Substitutions in a nanobody designed against a bacterial acylphosphatase

The target was a bacterial acylphosphatase.

Target sequence: MEAEKENGQVRLTIHVAGRVQGVFFRESARRKAIELGLTGYARNELDGSVTLEVEGNVQQAKHFLDWCRKGPPLARVQQVIYRVAPSRQEFIGFVVQ

Starting nanobody (both chains numbered sequentially): DVQLVESGGGLVQAGGSLGLSCAASGTISDINIMGWYRQAPGKQREMVATSFSGGYTNYADSAKGRFTISRDNAKNTVYLQMNSLKPEDTAVYYCNYRGLGPDYKTEKYWGQGTQVTVSS

In silico complex, binder last:
Amino acid sequence: MEAEKENGQVRLTIHVAGRVQGVFFRESARRKAIELGLTGYARNELDGSVTLEVEGNVQQAKHFLDWCRKGPPLARVQQVIYRVAPSRQEFIGFVVQ
Amino acid sequence: DVQLVESGGGLVQAGGSLGLSCAASGTISDINIMGWYRQAPGKQREMVATSFSGGYTNYADSAKGRFTISRDNAKNTVYLQMNSLKPEDTAVYYCNYRGLGPDYKTEKYWGQGTQVTVSS
């Protein structure tokens, strides 16, 4: 039971490039993460990209990643790169940084 | 750990060209972002150009049309070709690496910096 939940719990580290700052991306990501039951954060980077990390169920994390490929209506996502790892349960909620 | 070795800086006349190189070594993720930043005296460090390992590139407005970032993934090396240089391009240029390793932390490394001086 607990081992199966641990095997199904992941952490995604995501970098999104394109026209993704100043388009409500981070707040939209927070809302989507809450909808999917994920914890983590979203942060603007100096190079105009957005970094996101989320933890939670692997299926919901995949849905979140798919959402990141499109973003909110005003965003123009050009590339998403990401890495999957086991969850460390480091986040309580989802924070916009 | 990742080490970054920058080269190619120097003194050049306005209107000239200069090529920068940054070789990354150590534990390199094939999923990374490498780029060039610069800092002039008394100013904040600013992005010049970045290259995502998947091919996306981005440029600061001040660099568009004059600078070209490229990379050789086999050598883990990123290049910045700077043309039509202006005195306001004078700065220390830093290579930056952000890797997405299996530890799921964004690990950031900076090079030592290379001075670019553009004389009028």
């Amino acid at each position: 039971m607990e081992a199966e939940k641990e095997n199904g719990q992941v952490r995604l580290t995501i970098h999104v490039a394109g026209r993704v700052q100043g388009v409500f991306f981070r707040e939209s990501a927070r809302r989507k993460a809450i909808e999917l039951g994920l914890t983590g954060y979203a942060r603007n980077e100096l190079d105009g990209s957005v970094t996101l990390e989320v933890e939670g169920n692997v299926q919901q994390a995949k849905h979140f990643l798919d959402w990141c490929r499109k973003g909110p209506p005003l965003a123009r996502v050009q590339q998403v790169i990401y890495r999957v790892a086991p969850s460390r349960q480091e986040f309580i909620g989802f924070v916009v940084q | 750990d990742v080490q970054l070795v920058e080269s190619g800086g120097g003194l050049v006349q306005a209107g000239g060209s200069l090529g920068l190189s940054c070789a990354a070594s150590g534990t390199i993720s094939d999923i990374n972002i490498m780029g060039w930043y610069r800092q002039a005296p008394g100013k904040q460090r600013e992005m010049v150009a970045t290259s995502f390992s998947g091919g996306y590139t981005n440029y600061a407005d001040s660099a568009k049309g004059r600078f070209t970032i490229s990379r050789d993934n086999a050598k883990n090396t990123v290049y910045l070709q700077m043309n039509s240089l202006k005195p306001e391009d004078t700065a220390v240029y830093y290579c930056n690496y952000r890797g997405l390793g299996p530890d799921y932390k964004t690990e950031k490394y900076w090079g030592q910096g290379t001075q670019v001086t553009v004389s009028s």

All structures and effects on binding described here were computed, not measured.

Variant 1. Modeling suggested that, upon Tyr56Arg, the binder lost much of its affinity. The CDR2 tyrosine had rested against target Ala17, Gly18, Gln78 and Gln79, with a backbone hydrogen bond to Gln79. Arginine gave no reliable docking arrangement, perhaps because a flexible, charged chain was a poor replacement for a ring on this uncharged patch.

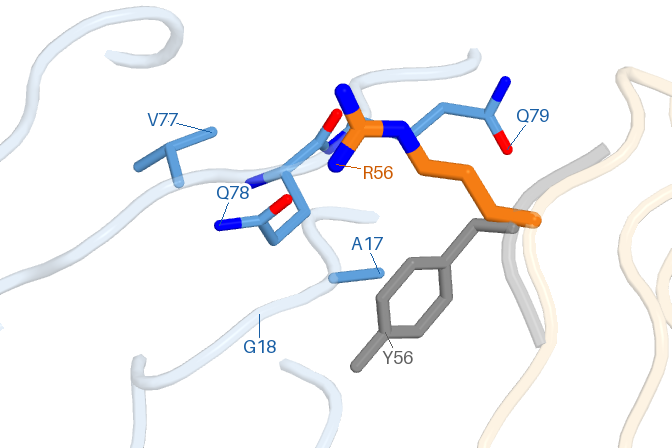
Tyr56Arg laid onto the earlier design's pose near target Ala17, Gly18, Gln78 and Gln79, with the old side chain gray, the new one orange and target residues blue. In every panel, a dashed line is a polar contact in that particular model; the description keeps to bonds found in a majority of the models.

Variant 2. The Thr50Gly + Arg98Lys + Tyr104Phe variant was predicted to bind far worse. Binder Thr50 had touched target Asp47, Arg98 had formed a salt bridge with that same aspartate, and Tyr104 had lain against target Ala85. The complex could not be modeled with confidence, and the three effects could not be separated.

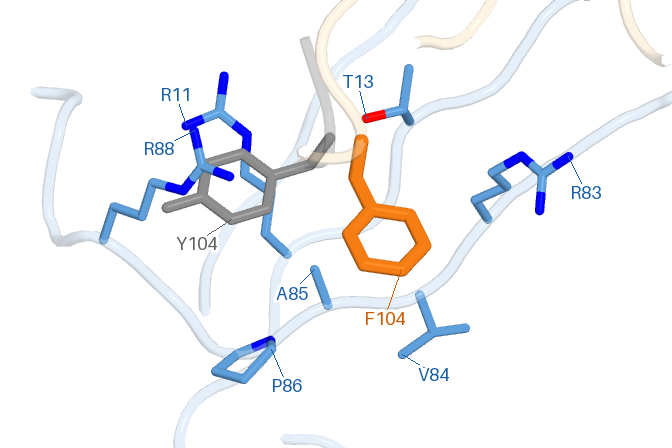
The Tyr104Phe substitution near target Arg11, Thr13 and Ala85.

Variant 3. Tyr104Phe alone left predicted binding on par with the incumbent, still the starting design. The CDR3 ring stayed against target Ala85, and a backbone hydrogen bond to target Arg11 appeared. The hydroxyl seemed dispensable, which pointed to the substitutions at 50 and 98 as the likelier trouble in variant 2.

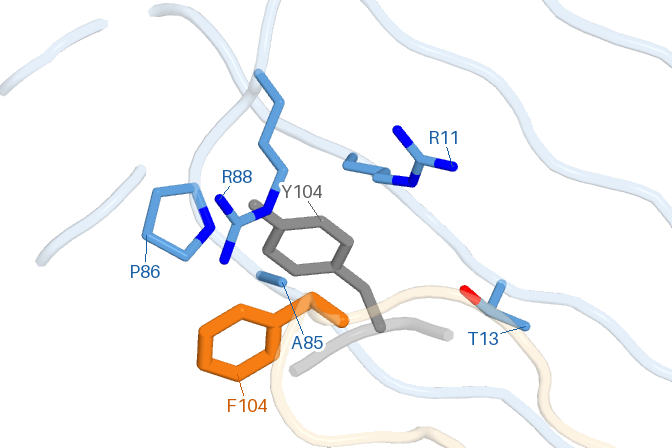
Tyr104Phe near target Arg11 and Ala85.

Variant 4. Upon Leu100Ile, the binder gained affinity in the model, and this became the incumbent. The CDR3 leucine had contacted target His15, Ile81, Tyr82 and Arg83, whereas isoleucine met Thr13 and Arg83. Elsewhere, binder Arg98 gained a hydrogen bond to target Ser49, and binder Lys108 lost both its salt bridge to target Glu45 and its closeness to the like-charged Arg43. Branching near the backbone may have suited these target strands, though the contacts offered no clear explanation.

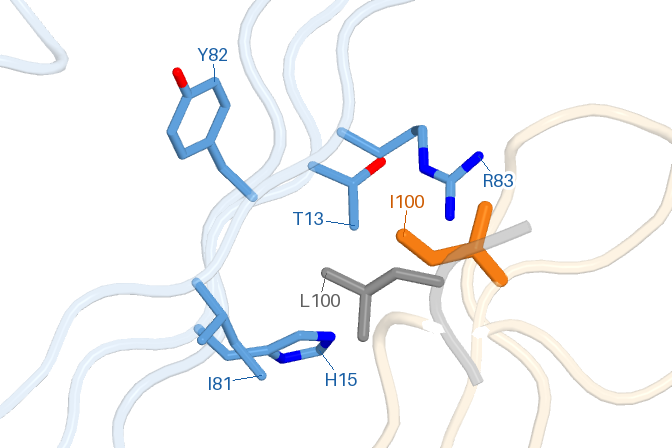
Leu100Ile near target Thr13, His15, Ile81 and Arg83.

Variant 5. The Thr50Asn variant was expected to bind far worse. Threonine in CDR2 had sat against target Asp47, and with asparagine no dependable pose emerged. Together with variant 2, this suggested that threonine's compact, branched shape mattered here.

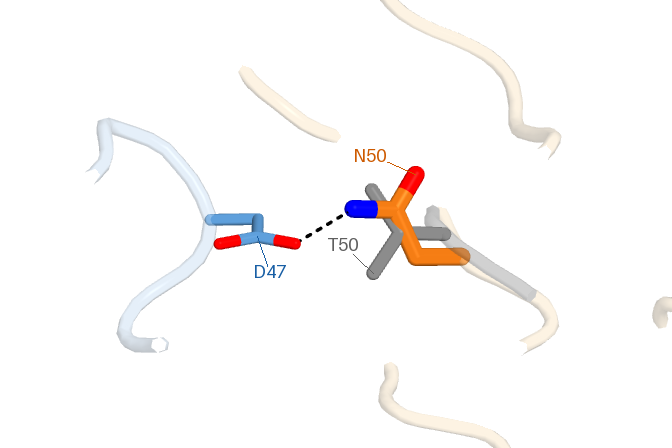
Thr50Asn beside target Asp47.

Variant 6. With Lys108Arg, modeled binding was tighter than the incumbent's, and the substitution was kept. The CDR3 lysine had only grazed target Glu45. Arginine restored the salt bridge and lay against target Arg43, while binder Tyr104 picked up a contact with target Arg83. The longer reach and broad guanidinium group plausibly outweighed repulsion from Arg43.

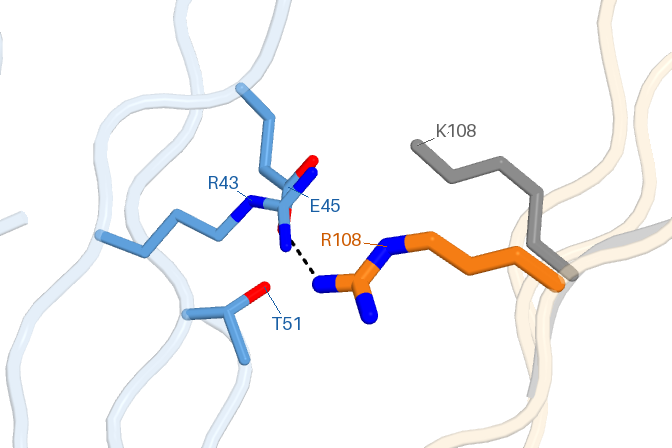
Lys108Arg near target Arg43 and Glu45.

Variant 7. Modeling indicated that Tyr104Gly raised affinity, so it was carried forward. Glycine gave up the ring's contacts with target Arg83 and Ala85 but kept a backbone hydrogen bond to target Thr13. Binder Ile100 and Gly101 both gained backbone hydrogen bonds to target Arg83, and Ile100 reached target Tyr82. Removing the side chain apparently let CDR3 settle closer to that strand.

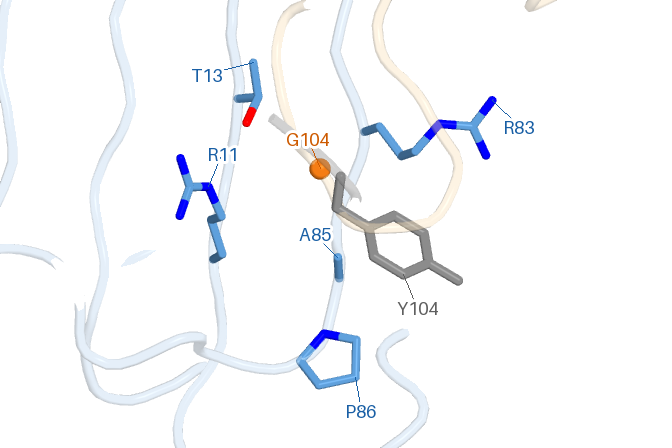
Tyr104Gly near target Thr13, Arg83 and Ala85.

Variant 8. The Arg98Phe variant was predicted to bind worse. In the incumbent, this CDR3 arginine bridged to both Glu45 and Asp47 of the target. Phenylalanine leaned on target His15 instead, and binder Thr50 lost its hold on target Asp47. The ring contact and a few gains elsewhere seemingly did not repay two lost salt bridges.

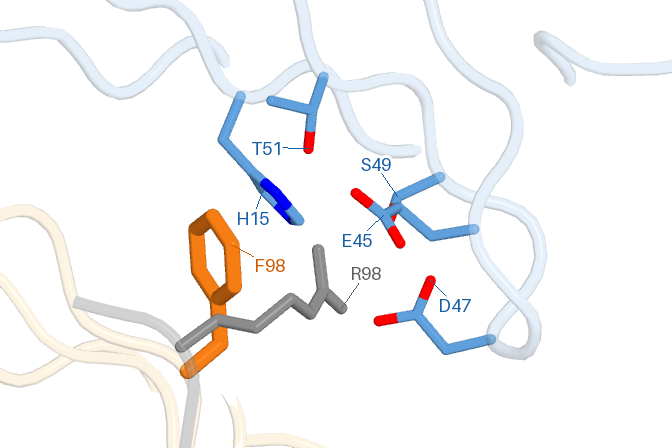
Arg98Phe near target His15, Glu45 and Asp47.

Variant 9. Ile33Arg made computed binding far looser than the incumbent's. The CDR1 isoleucine had nestled against target His15 and Ile81. Arginine left Ile81, hydrogen-bonded to target His15 and Ser49, and formed a salt bridge with Asp47. Meanwhile, binder Thr50 lost its hydrogen bond to target Asp47, and binder Phe52 came off His15. The new polar bonds probably came at the cost of a snug nonpolar fit.

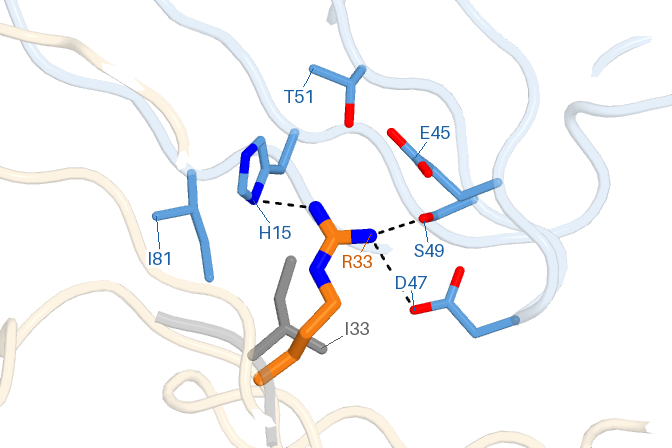
Ile33Arg near target His15, Asp47, Ser49 and Ile81.

Variant 10. Upon Arg98Phe + Gly104Thr + Thr106Ile, predicted affinity fell sharply. Phe98 again traded the salt bridges for target His15. Thr104 added contacts with target Thr13, Arg83, Val84 and Ala85, plus a hydrogen bond to Arg88. Ile106 replaced a hydrogen bond to target Glu53 with packing against Thr13 and Glu53. The larger interface around CDR3 did not translate into a benefit, and no single substitution could be blamed.

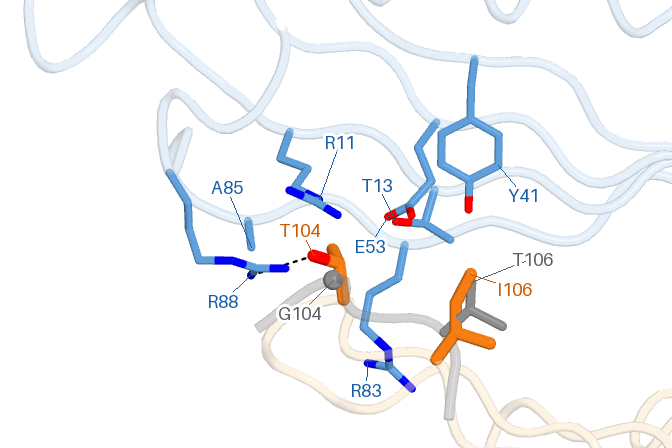
Gly104Thr + Thr106Ile near target Thr13, Glu53, Arg83 and Arg88.

Variant 11. The Arg98Leu variant bound far worse in the model. Like phenylalanine, leucine touched target His15 and gave up the salt bridges to Glu45 and Asp47. Binder Thr106 also lost its hydrogen bond to target Glu53. The steeper drop hinted that a flat ring compensated better than an aliphatic chain.

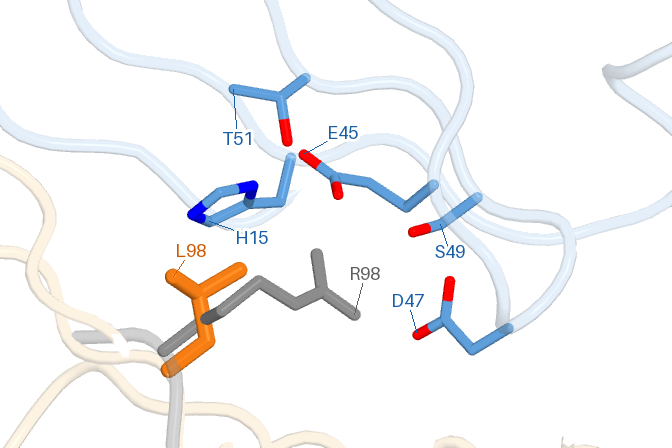
Arg98Leu near target His15, Glu45 and Asp47.

Variant 12. With Gly104Met, binding was expected to be much looser than the incumbent's. Methionine kept the backbone bond to target Thr13 and added contacts with Arg83, Val84 and Ala85. However, the hydrogen bonds from binder Gly101 to target Arg83 and binder Thr106 to target Glu53 disappeared. As tyrosine may have done, the side chain seemed to prop the loop away from its preferred position.

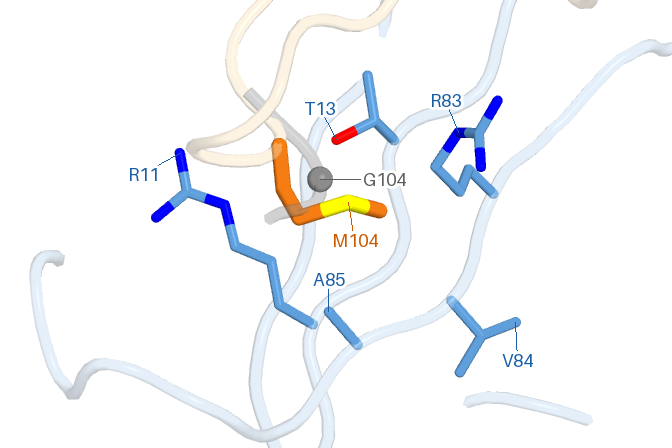
Gly104Met near target Thr13, Arg83, Val84 and Ala85.

Variant 13. Modeling suggested that, upon Pro102Val, the binder retained its affinity, and the incumbent stayed. Both residues merely brushed target Arg83 and Ala85, so this CDR3 position appeared to contribute little directly.

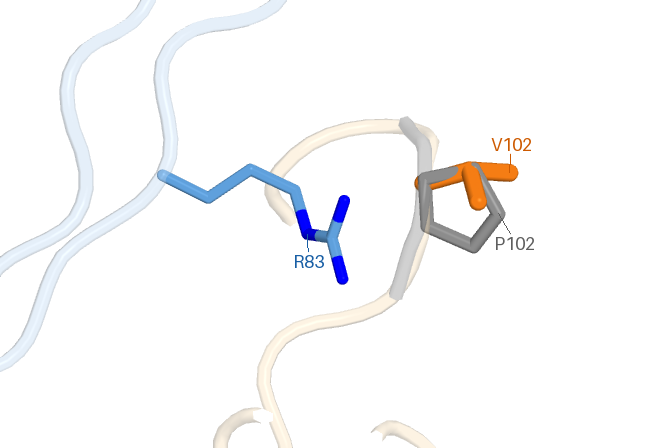
Pro102Val near target Arg83.

Variant 14. The Gly54His variant was predicted to bind worse. The CDR2 glycine had made a backbone hydrogen bond to target Gln79, which histidine exchanged for contact with target Ile81. Binder Phe52 also slipped off target His15 and Ser49, suggesting that the added bulk displaced CDR2.

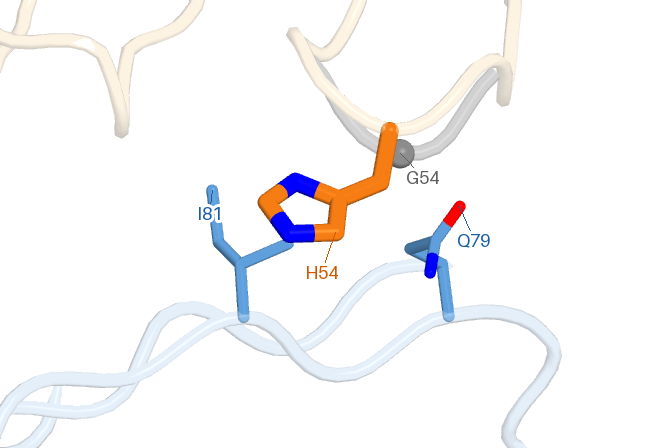
Gly54His near target Gln79 and Ile81.

Variant 15. Ile100Val left modeled binding level with the incumbent and was not kept. Valine no longer reached target His15 or Tyr82, but it preserved the contacts with Thr13 and Arg83, including the backbone hydrogen bond. This fitted the idea that branching near the backbone counted for more than length.

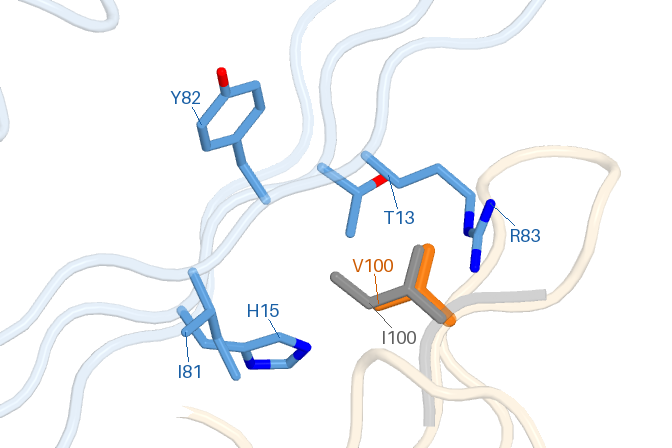
Ile100Val near target Thr13, His15, Tyr82 and Arg83.

Variant 16. Upon Phe52Tyr + Arg98Phe + Thr106Ile, the binder gained predicted affinity, and all three were carried forward. Phe52 had contacted target His15, Ala17, Ser49 and Ile81, whereas Tyr52 hydrogen-bonded to His15 and lay against His15, Gln79 and Ile81. Phe98 joined it on His15 in place of the salt bridges, and Ile106 swapped its predecessor's hydrogen bond for packing on target Thr13 and Glu53. Binder Tyr56 gained a hydrogen bond to target Gln78, while Thr50 and Gly54 lost theirs. Since Arg98Phe alone had been unfavorable, the two rings may have cooperated around His15, but neither Phe52Tyr nor Thr106Ile was tested alone.

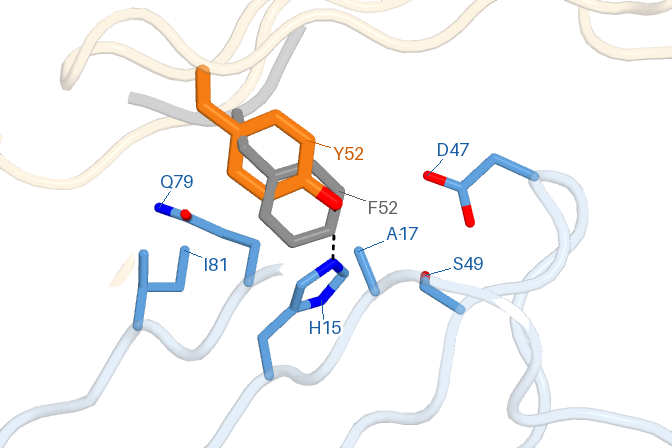
The Phe52Tyr substitution near target His15, Gln79 and Ile81.

Variant 17. The Phe98Gln variant was expected to bind far worse. Glutamine still touched target His15, but binder Tyr52 shifted from His15 and Gln79 toward target Ala17 and Asp47. This supported the inference that Phe98 helped hold Tyr52 in place.

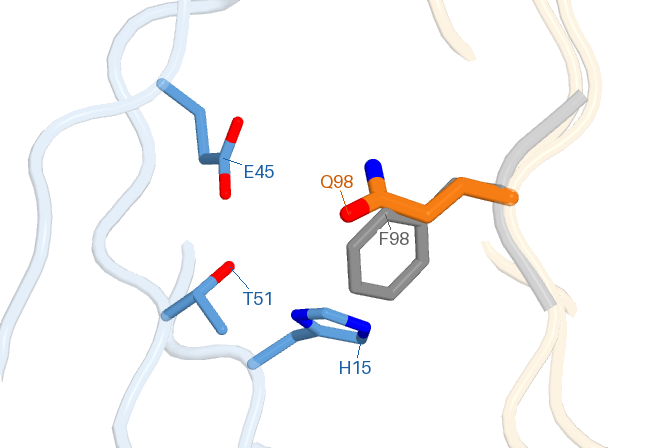
Phe98Gln near target His15 and Glu45.

The best design was variant 16, which carried Phe52Tyr + Arg98Phe + Leu100Ile + Tyr104Gly + Thr106Ile + Lys108Arg. It had a confidently modeled interface and was predicted to bind far better than the start.

Final sequence: DVQLVESGGGLVQAGGSLGLSCAASGTISDINIMGWYRQAPGKQREMVATSYSGGYTNYADSAKGRFTISRDNAKNTVYLQMNSLKPEDTAVYYCNYFGIGPDGKIERYWGQGTQVTVSS

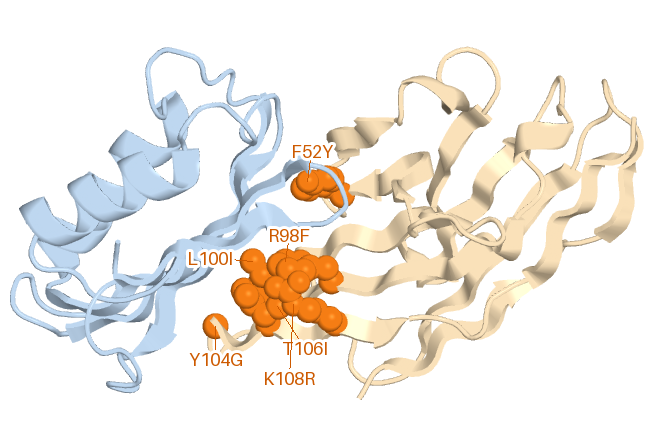
The final complex, with the target pale blue, the binder pale orange and side chains that differ from the start as orange spheres.

Overall, the predictions favored covering target His15 and Ile81 with nonpolar and aromatic side chains: Ile33, Tyr52 and, in that combination with Ile106, Phe98. In the earlier background, position 98 did best as an arginine facing target Glu45 and Asp47. They also favored Tyr56 against target Gln78 and Gln79, and Arg108 paired with target Glu45. CDR3 fared best with isoleucine or valine at 100 and glycine at 104, its backbone bonded to target Thr13 and Arg83, while position 102 tolerated valine.

The predictions disfavored arginine at 33 or 56, asparagine at 50, leucine or glutamine at 98, and added bulk at 54 or 104. Extra side-chain contacts tended not to help when they disturbed neighboring hydrogen bonds or packing.